Interviewer: A tryptophan sits on a helix in this site, with two tyrosines and several glutamates in the nearby loops. The target is a gamma-glutamylcyclotransferase from Gammaproteobacteria, and the binder is a nanobody.

The target sequence: MRANVMENSYLFVYGTLRPRSGHEMSCWLAEKSHYIGAATLKGQLYQVSYYPALVAGNEWVLGDVYACPSDVWPHLDIFEEAVGLEPEYERHLTPILLATGQWLSAWVYWYQQPTTSLKPVVGGDWLTFVNVT

The starting nanobody: QVQLVESGGGLVQAGGSLRLSCAASGFPVFMLRVAWFRRAPGKEREFVAYIDRGGVGTEYTDSVKGRFTISRDHAKNTVSLQMNSLRPEDTAVYYCAKVTVNNISNPDYWGQGTRVTVSA

In silico complex, binder last:
């Protein structure tokens, strides 16, 4: 039953793809997908530039969840440079906690480049971070 | 793989302007990192200009700063290189390419390019 409705799975977004980010790709994603709600996961954000990197960690990271149809994923993978031998991001199914308290498995783009020279995003909320700093 | 096609080259007098275009078909170009390169006669390809995904970040080689502008046109699904105050040393075949964080200075694939000749 779930596969027939949600075959193409959930996406957790934490940066420029979030609603209200102001980026073109956020608008494209919202048009192609169904917004589910706010969510969190365990990790650590860093600032790459105008966009963040998510790596493993013990901090709560704030984001949003979309239900995405199958034709969205090839576009996302190219946008995130998640293809090829040295990808910038890789997507993996990850437990995420909806604001409603429900746990879901969602696809998440995990950063694959070094973060040693990057500024940490204090508070785990990219949109708040870029508006304050 | 996404294919990008260069156009807009030609003959122009020194001090003139020319606008090159880099067109994508079947894929939104704003989702790509795109860079312009050029190859002058007898030289290696060199980086000219770069535009990041979403169009927020741009970079230029020093010799073109202030004269060249890279931008996007969403209606045409193109990346453009506006070249002003052209000099004879700007004479080259110009290439646009999709790049990644790892190969910005040396992309894996090249088109045919578009030739720019700047006469004295």
């Amino acid at each position: 039953m779930r596969a027939n409705v949600m075959e193409n799975s959930y996406l957790f977004v934490y940066g420029t793809l979030r609603p209200r980010s102001g980026h073109e790709m956020s608008c494209w994603l919202a048009e192609k997908s169904h917004y589910i709600g706010a969510a969190t996961l365990k990790g650590q954000l860093y600032q790459v530039s105008y966009y963040p990197a998510l790596v493993a960690g013990n901090e709560w990271v704030l984001g949003d969840v979309y239900a995405c149809p199958s034709d969205v994923w090839p576009h996302l993978d190219i946008f995130e440079e998640a293809v090829g031998l040295e990808p910038e991001y890789e997507r993996h199914l990850t437990p995420i906690l909806l604001a409603t308290g429900q746990w879901l498995s969602a696809w998440v783009y995990w950063y694959q480049q070094p973060t040693t020279s990057l500024k940490p995003v204090v508070g785990g909320d990219w949109l708040t971070f870029v508006n304050v700093t | 793989q996404v294919q990008l096609v260069e156009s807009g080259g030609g003959l122009v007098q020194a001090g003139g302007s020319l606008r090159l275009s880099c067109a994508a078909s079947g894929f939104p170009v704003f989702m790509l990192r795109v860079a312009w390169f050029r190859r002058a006669p007898g030289k290696e390809r060199e980086f000219v200009a770069y535009i990041d995904r979403g169009g927020v970040g741009t970079e230029y080689t020093d010799s073109v700063k202030g004269r060249f502008t890279i931008s996007r046109d969403h209606a045409k699904n193109t990346v453009s290189l506006q070249m002003n105050s052209l000099r004879p040393e700007d004479t080259a075949v110009y290439y646009c390419a999709k790049v990644t964080v790892n190969n910005i200075s040396n992309p894996d694939y090249w088109g045919q390019g578009t030739r720019v000749t700047v006469s004295a």

How do they meet?

Designer: The nanobody's CDR1 lies against target Trp28 and its helical neighbours, CDR2 meets Tyr50, and CDR3 runs past Glu81, Glu86 and Glu88. Numbering is sequential along each chain, with no antibody scheme. All structures and binding effects here are computed, and none is measured.

Interviewer: What happens with Phe30→His and Arg33→Tyr together, in CDR1?

Designer: Computed binding goes down sharply. Phe30 rests against target Glu24, Met25 and Trp28, while Arg33 hydrogen-bonds to target Tyr51 and forms salt bridges with Glu81 and Glu88. The mutant cannot be placed reliably, and either the lost hydrophobic surface or the lost charge could be responsible.

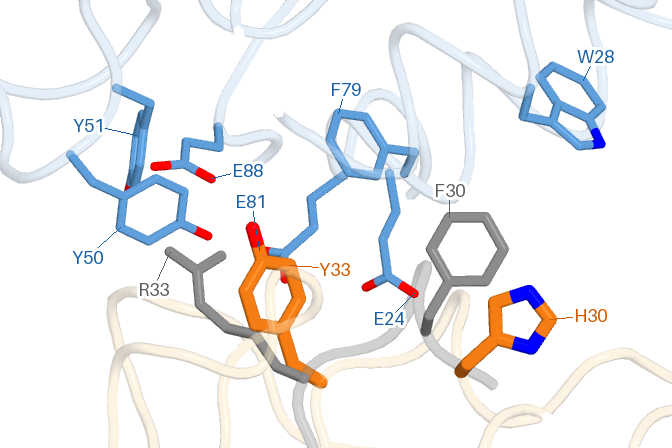
Phe30→His and Arg33→Tyr on the earlier pose, with old side chains gray, new ones orange and target residues, including Trp28, Glu81 and Glu88, blue. Each close-up shows one of several predicted models, with close polar atoms joined by dashes; the text follows the consensus of the predictions, so the two can differ.

Interviewer: And Arg33→His with Arg53→Ile in CDR2?

Designer: A large predicted loss. Arg53 hydrogen-bonds with target Tyr50 and the Phe79 backbone, and pairs with Glu88. The mutant has no dependable binding geometry. Removing two positive charges beside glutamates plausibly hurts, though their effects can't be separated.

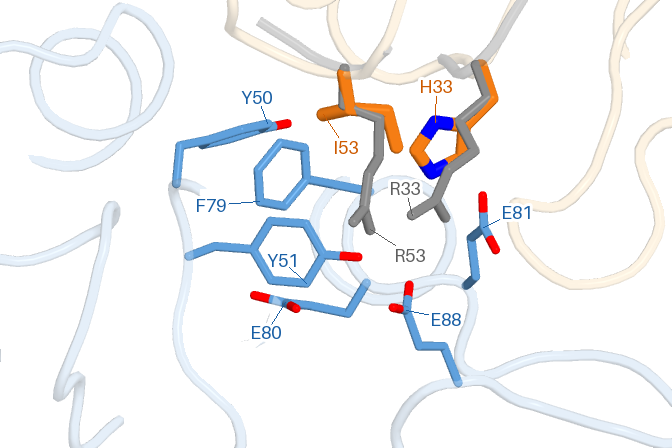
Arg33→His and Arg53→Ile laid onto the earlier pose, near target Tyr50, Phe79, Glu81 and Glu88.

Interviewer: What about Met31→Trp, in CDR1?

Designer: It comes out far behind in the prediction. Met31 nestles among target Met25, Trp28, His75 and Phe79. With tryptophan the docking becomes uncertain, suggesting that a rigid double ring fits poorly where a flexible chain sits.

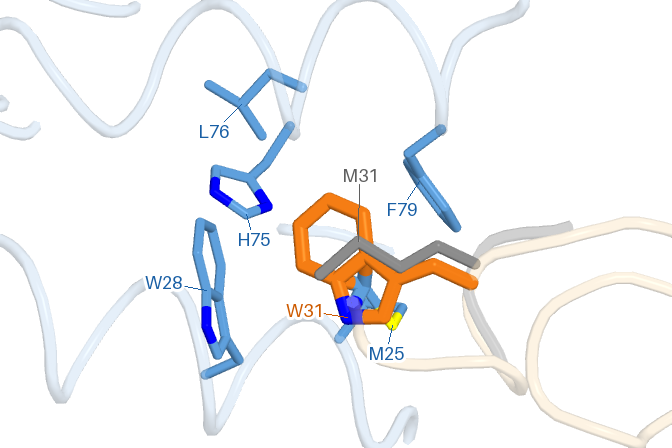
Met31→Trp among target Met25, Trp28, His75 and Phe79.

Interviewer: Suppose Met31→Glu comes with Asn102→Arg, in CDR3.

Designer: That is predicted to weaken binding greatly, leaving no trustworthy placement. Glutamate brings charge into Met31's largely hydrophobic pocket, and arginine replaces a residue that hydrogen-bonds to the target's Glu86 backbone. Burying charge is usually costly, but either mutation may contribute.

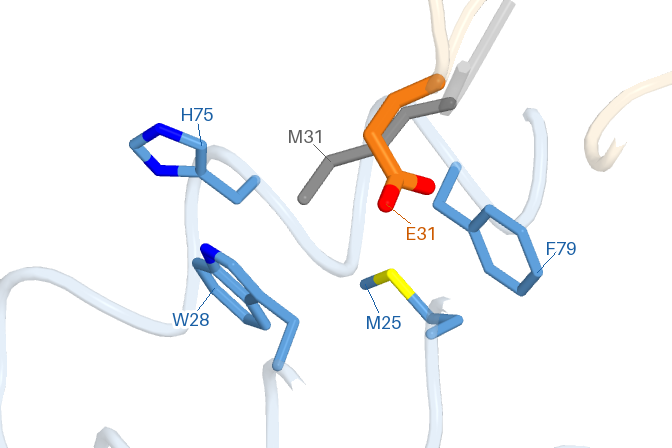
Met31→Glu on the earlier pose, with target Met25, Trp28, His75 and Phe79.

Interviewer: How does Val56→Met in CDR2 fare?

Designer: Computed binding is essentially unchanged, so valine stays. Valine touches target Tyr50, and the longer methionine also reaches His23, apparently to no advantage.

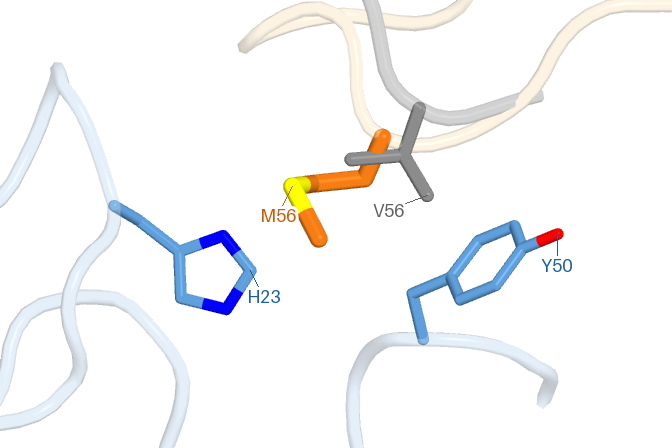
Val56→Met beside target His23 and Tyr50.

Interviewer: And Asn102→Asp?

Designer: A predicted loss. Asparagine's bond to the target's Glu86 backbone gives way to an unsettled complex. Aspartate has nearly the same shape, so repulsion from the target's glutamates is a reasonable inference.

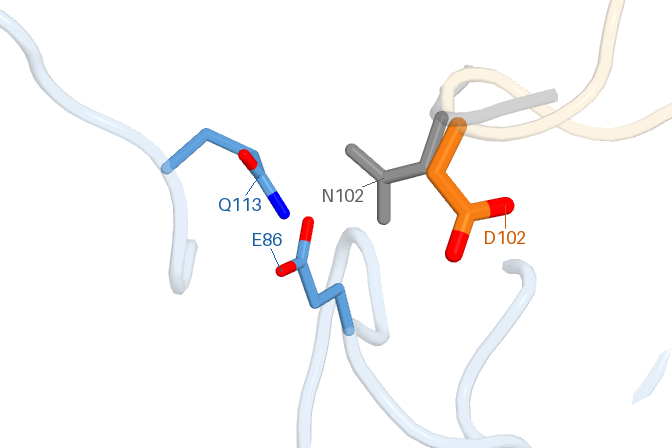
Asn102→Asp near target Glu86 and Gln113.

Interviewer: What do Arg53→Phe and Val56→Ile do together?

Designer: Computed binding goes down. Phenylalanine cannot reproduce arginine's side-chain bonds to target Glu88 and the Phe79 backbone, and isoleucine adds bulk beside target Tyr50. The new arrangement is too uncertain to single out either mutation.

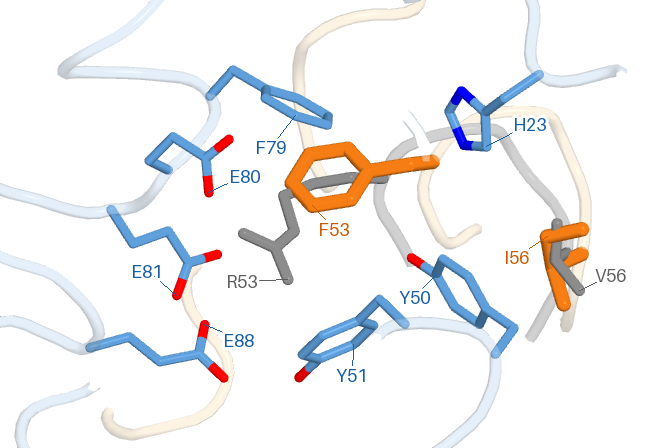
Arg53→Phe and Val56→Ile with target His23, Tyr50, Phe79 and Glu88.

Interviewer: What about Phe30→Ser alone?

Designer: The predicted loss is large, and no clear binding mode remains. Small, polar serine probably cannot cover target Met25 and Trp28 as the ring does. The starting nanobody is still the best design so far.

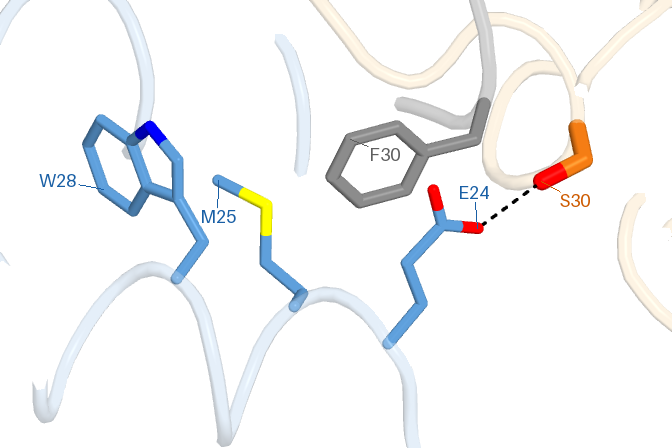
Phe30→Ser facing target Glu24, Met25 and Trp28.

Interviewer: And Gly54→Asp, in CDR2?

Designer: It is predicted to strengthen binding and is carried forward. Glycine just grazes target Glu24, while aspartate brushes His23, Glu24 and Tyr50. Such faint contacts don't explain the gain.

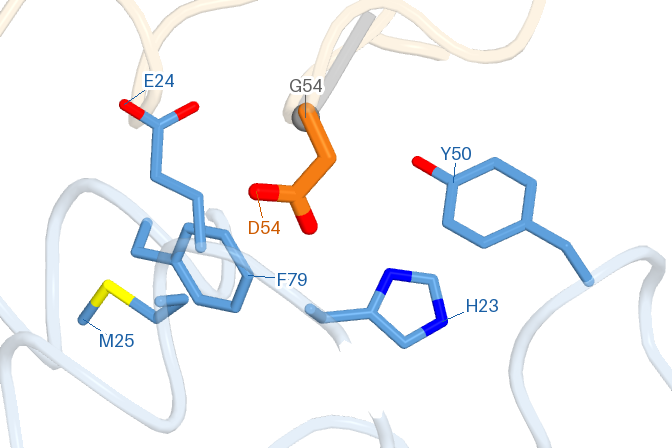
Gly54→Asp near target His23, Glu24 and Tyr50.

Interviewer: On that design, what does Phe30→Arg do?

Designer: Computed binding drops steeply. The ring's contacts with target Glu24, Met25 and Trp28 have no reliable replacement in the model. Arginine could in principle pair with Glu24, but hydrophobic coverage seems to matter more.

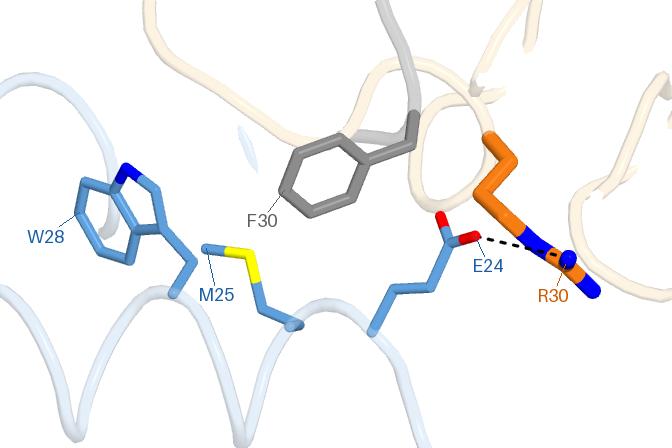
Phe30→Arg beside target Glu24, Met25 and Trp28.

Interviewer: How about Arg53→Gln?

Designer: It comes out ahead in the prediction, joining Asp54 in the best design so far. With Asp54 present, arginine already lacks its salt bridge to target Glu88. Glutamine keeps both the contact with target Phe79 and the hydrogen bond to its backbone, so a neutral donor appears sufficient. Binder Asp54 also gains a backbone hydrogen bond to target Tyr50, while binder Pro28 and Val56 ease away from target His75 and Tyr50, respectively.

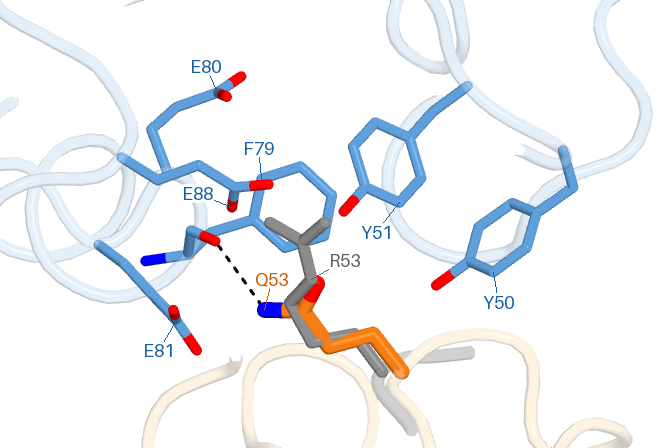
Arg53→Gln with target Tyr50, Phe79 and Glu88.

Interviewer: What does Asn102→His change?

Designer: Predicted binding holds about level, and asparagine is retained. Both residues lean on target Gln113, but histidine loses the bond to the Glu86 backbone, which suggests that bond is dispensable.

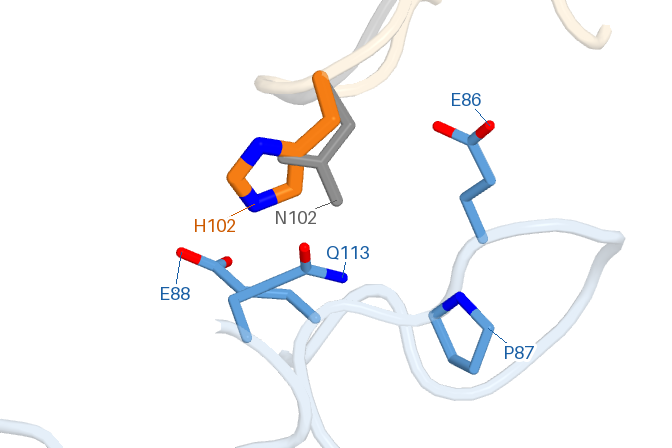
Asn102→His near target Glu86, Glu88 and Gln113.

Interviewer: And Lys98→Val with Asn102→Leu, both in CDR3?

Designer: That mutant falls far behind in the prediction, with no convincing docked structure. Lys98 only skims target Ile78, and Asn102 meets Glu86 and Gln113. Losing a positive charge near an acidic surface might matter, as might altered loop shape, but neither mutation is isolated.

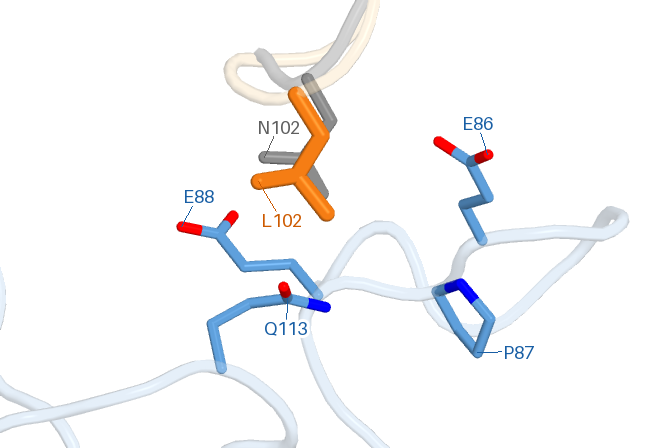
Asn102→Leu beside target Glu86, Glu88 and Gln113.

Interviewer: What happens with Asp54→Ile?

Designer: It is predicted to weaken binding. Isoleucine still lies against target Tyr50, but the backbone hydrogen bond goes, as does binder Asp52's bond to that tyrosine. Binder Gln53 gains one, apparently without compensating. Aspartate may help hold the loop in a suitable shape.

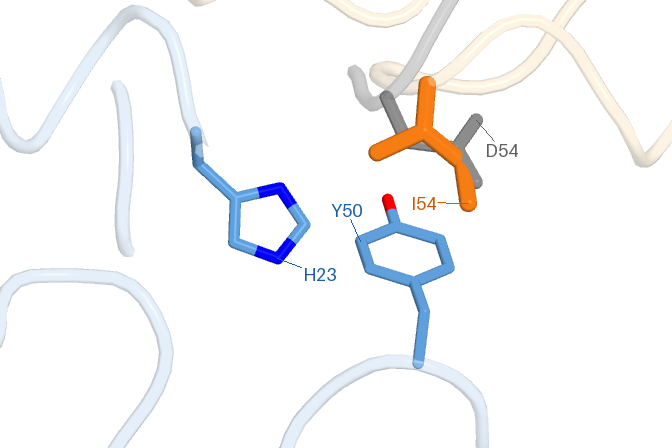
Asp54→Ile with target His23 and Tyr50.

Interviewer: How about Pro28→Glu in CDR1 with Gly57→Thr in CDR2?

Designer: Computed binding goes up substantially, and both are kept. Proline lightly touches target Trp28 and His75, glutamate only Trp28. Threonine brushes target Tyr50, where glycine has no steady contact. These contacts don't account for the gain. Replacing proline and glycine changes backbone flexibility, which may matter, but neither mutation can take the credit alone.

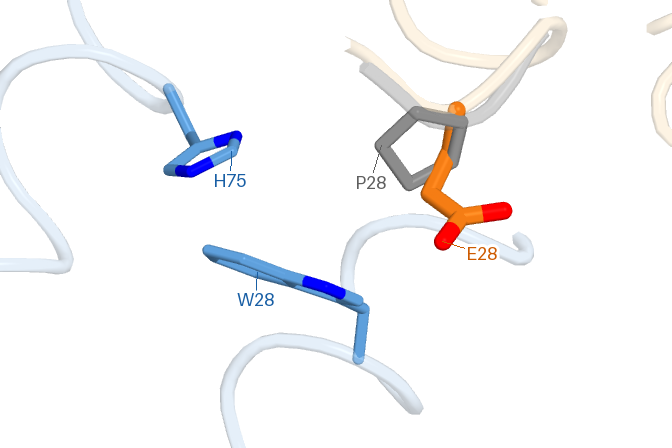
Pro28→Glu near target Trp28 and His75.

Interviewer: With those in place, what about Phe30→Lys?

Designer: A predicted loss. Lysine reaches the same target residues as phenylalanine, Glu24, Met25 and Trp28, but its slim, charged chain presumably covers them less well than a broad ring.

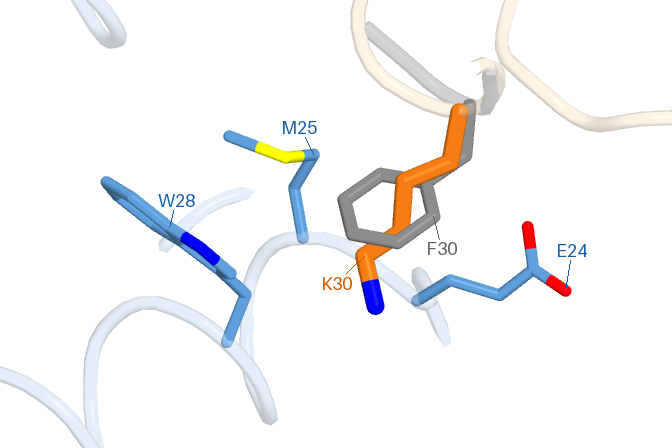
Phe30→Lys against target Glu24, Met25 and Trp28.

Interviewer: And Asp54→Gly?

Designer: It comes out behind the best design so far in the prediction. Binder positions 52 and 54 both lose their hydrogen bonds to target Tyr50, although Val56 regains contact with it. Glycine merely skims target His23, Glu24 and Tyr50. Isoleucine loses the same bonds, supporting the idea that aspartate organizes this loop.

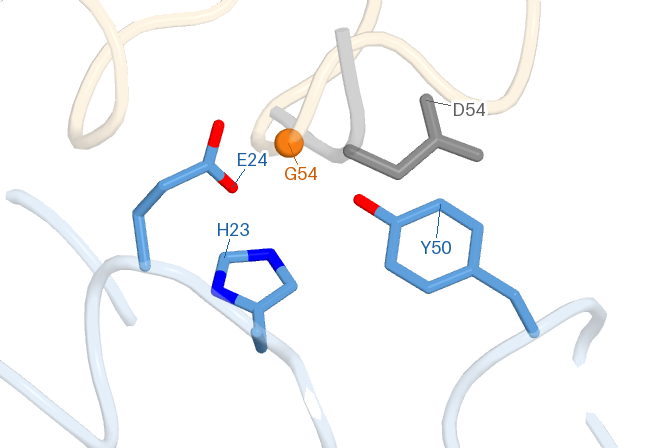
Asp54→Gly beside target His23, Glu24 and Tyr50.

Interviewer: Which design is best overall?

Designer: The one carrying Pro28→Glu, Arg53→Gln, Gly54→Asp and Gly57→Thr. Its predicted binding is far ahead of the starting nanobody's, and its interface is modelled with confidence.

Its sequence: QVQLVESGGGLVQAGGSLRLSCAASGFEVFMLRVAWFRRAPGKEREFVAYIDQDGVTTEYTDSVKGRFTISRDHAKNTVSLQMNSLRPEDTAVYYCAKVTVNNISNPDYWGQGTRVTVSA

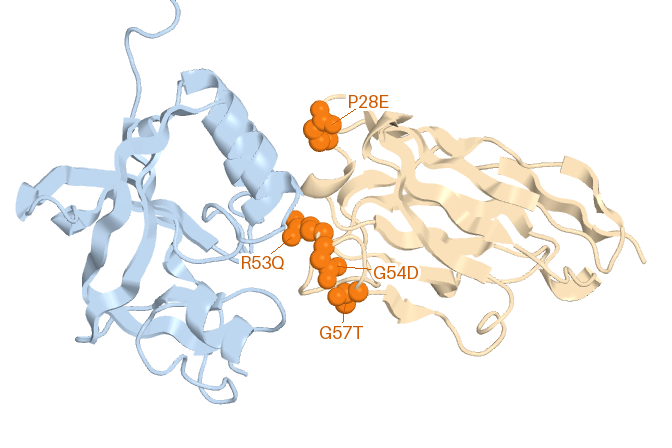
The final complex, with the target pale blue, the binder pale orange and side chains that differ from the start as orange spheres.

Interviewer: So what does this target want from a binder?

Designer: The predictions favor hydrophobic CDR1 side chains over the target's helices: Phe27 against His75 and Ile78, Phe30 across Met25 and Trp28, and flexible Met31 in the pocket reaching Phe79. The favored design meets target glutamates with arginines, Arg33 at Glu81 and Glu88 and framework Arg72 at Glu24, while binder Thr100 and Val101 also engage Glu81.

In CDR2, the predictions favor polar residues, with Asp52, Gln53 and Asp54 hydrogen-bonding to target Tyr50, largely through their backbones, and Gln53 also reaching His23 and the Phe79 backbone. Binder Glu28 and Thr57 are favored as a pair, and Met56 and His102 are each tolerated.

The predictions argue against serine or a positive charge at binder position 30, tryptophan at 31, glycine or isoleucine at 54, and aspartate at 102. Keeping Arg33 also looks prudent, though that evidence comes only from double mutants.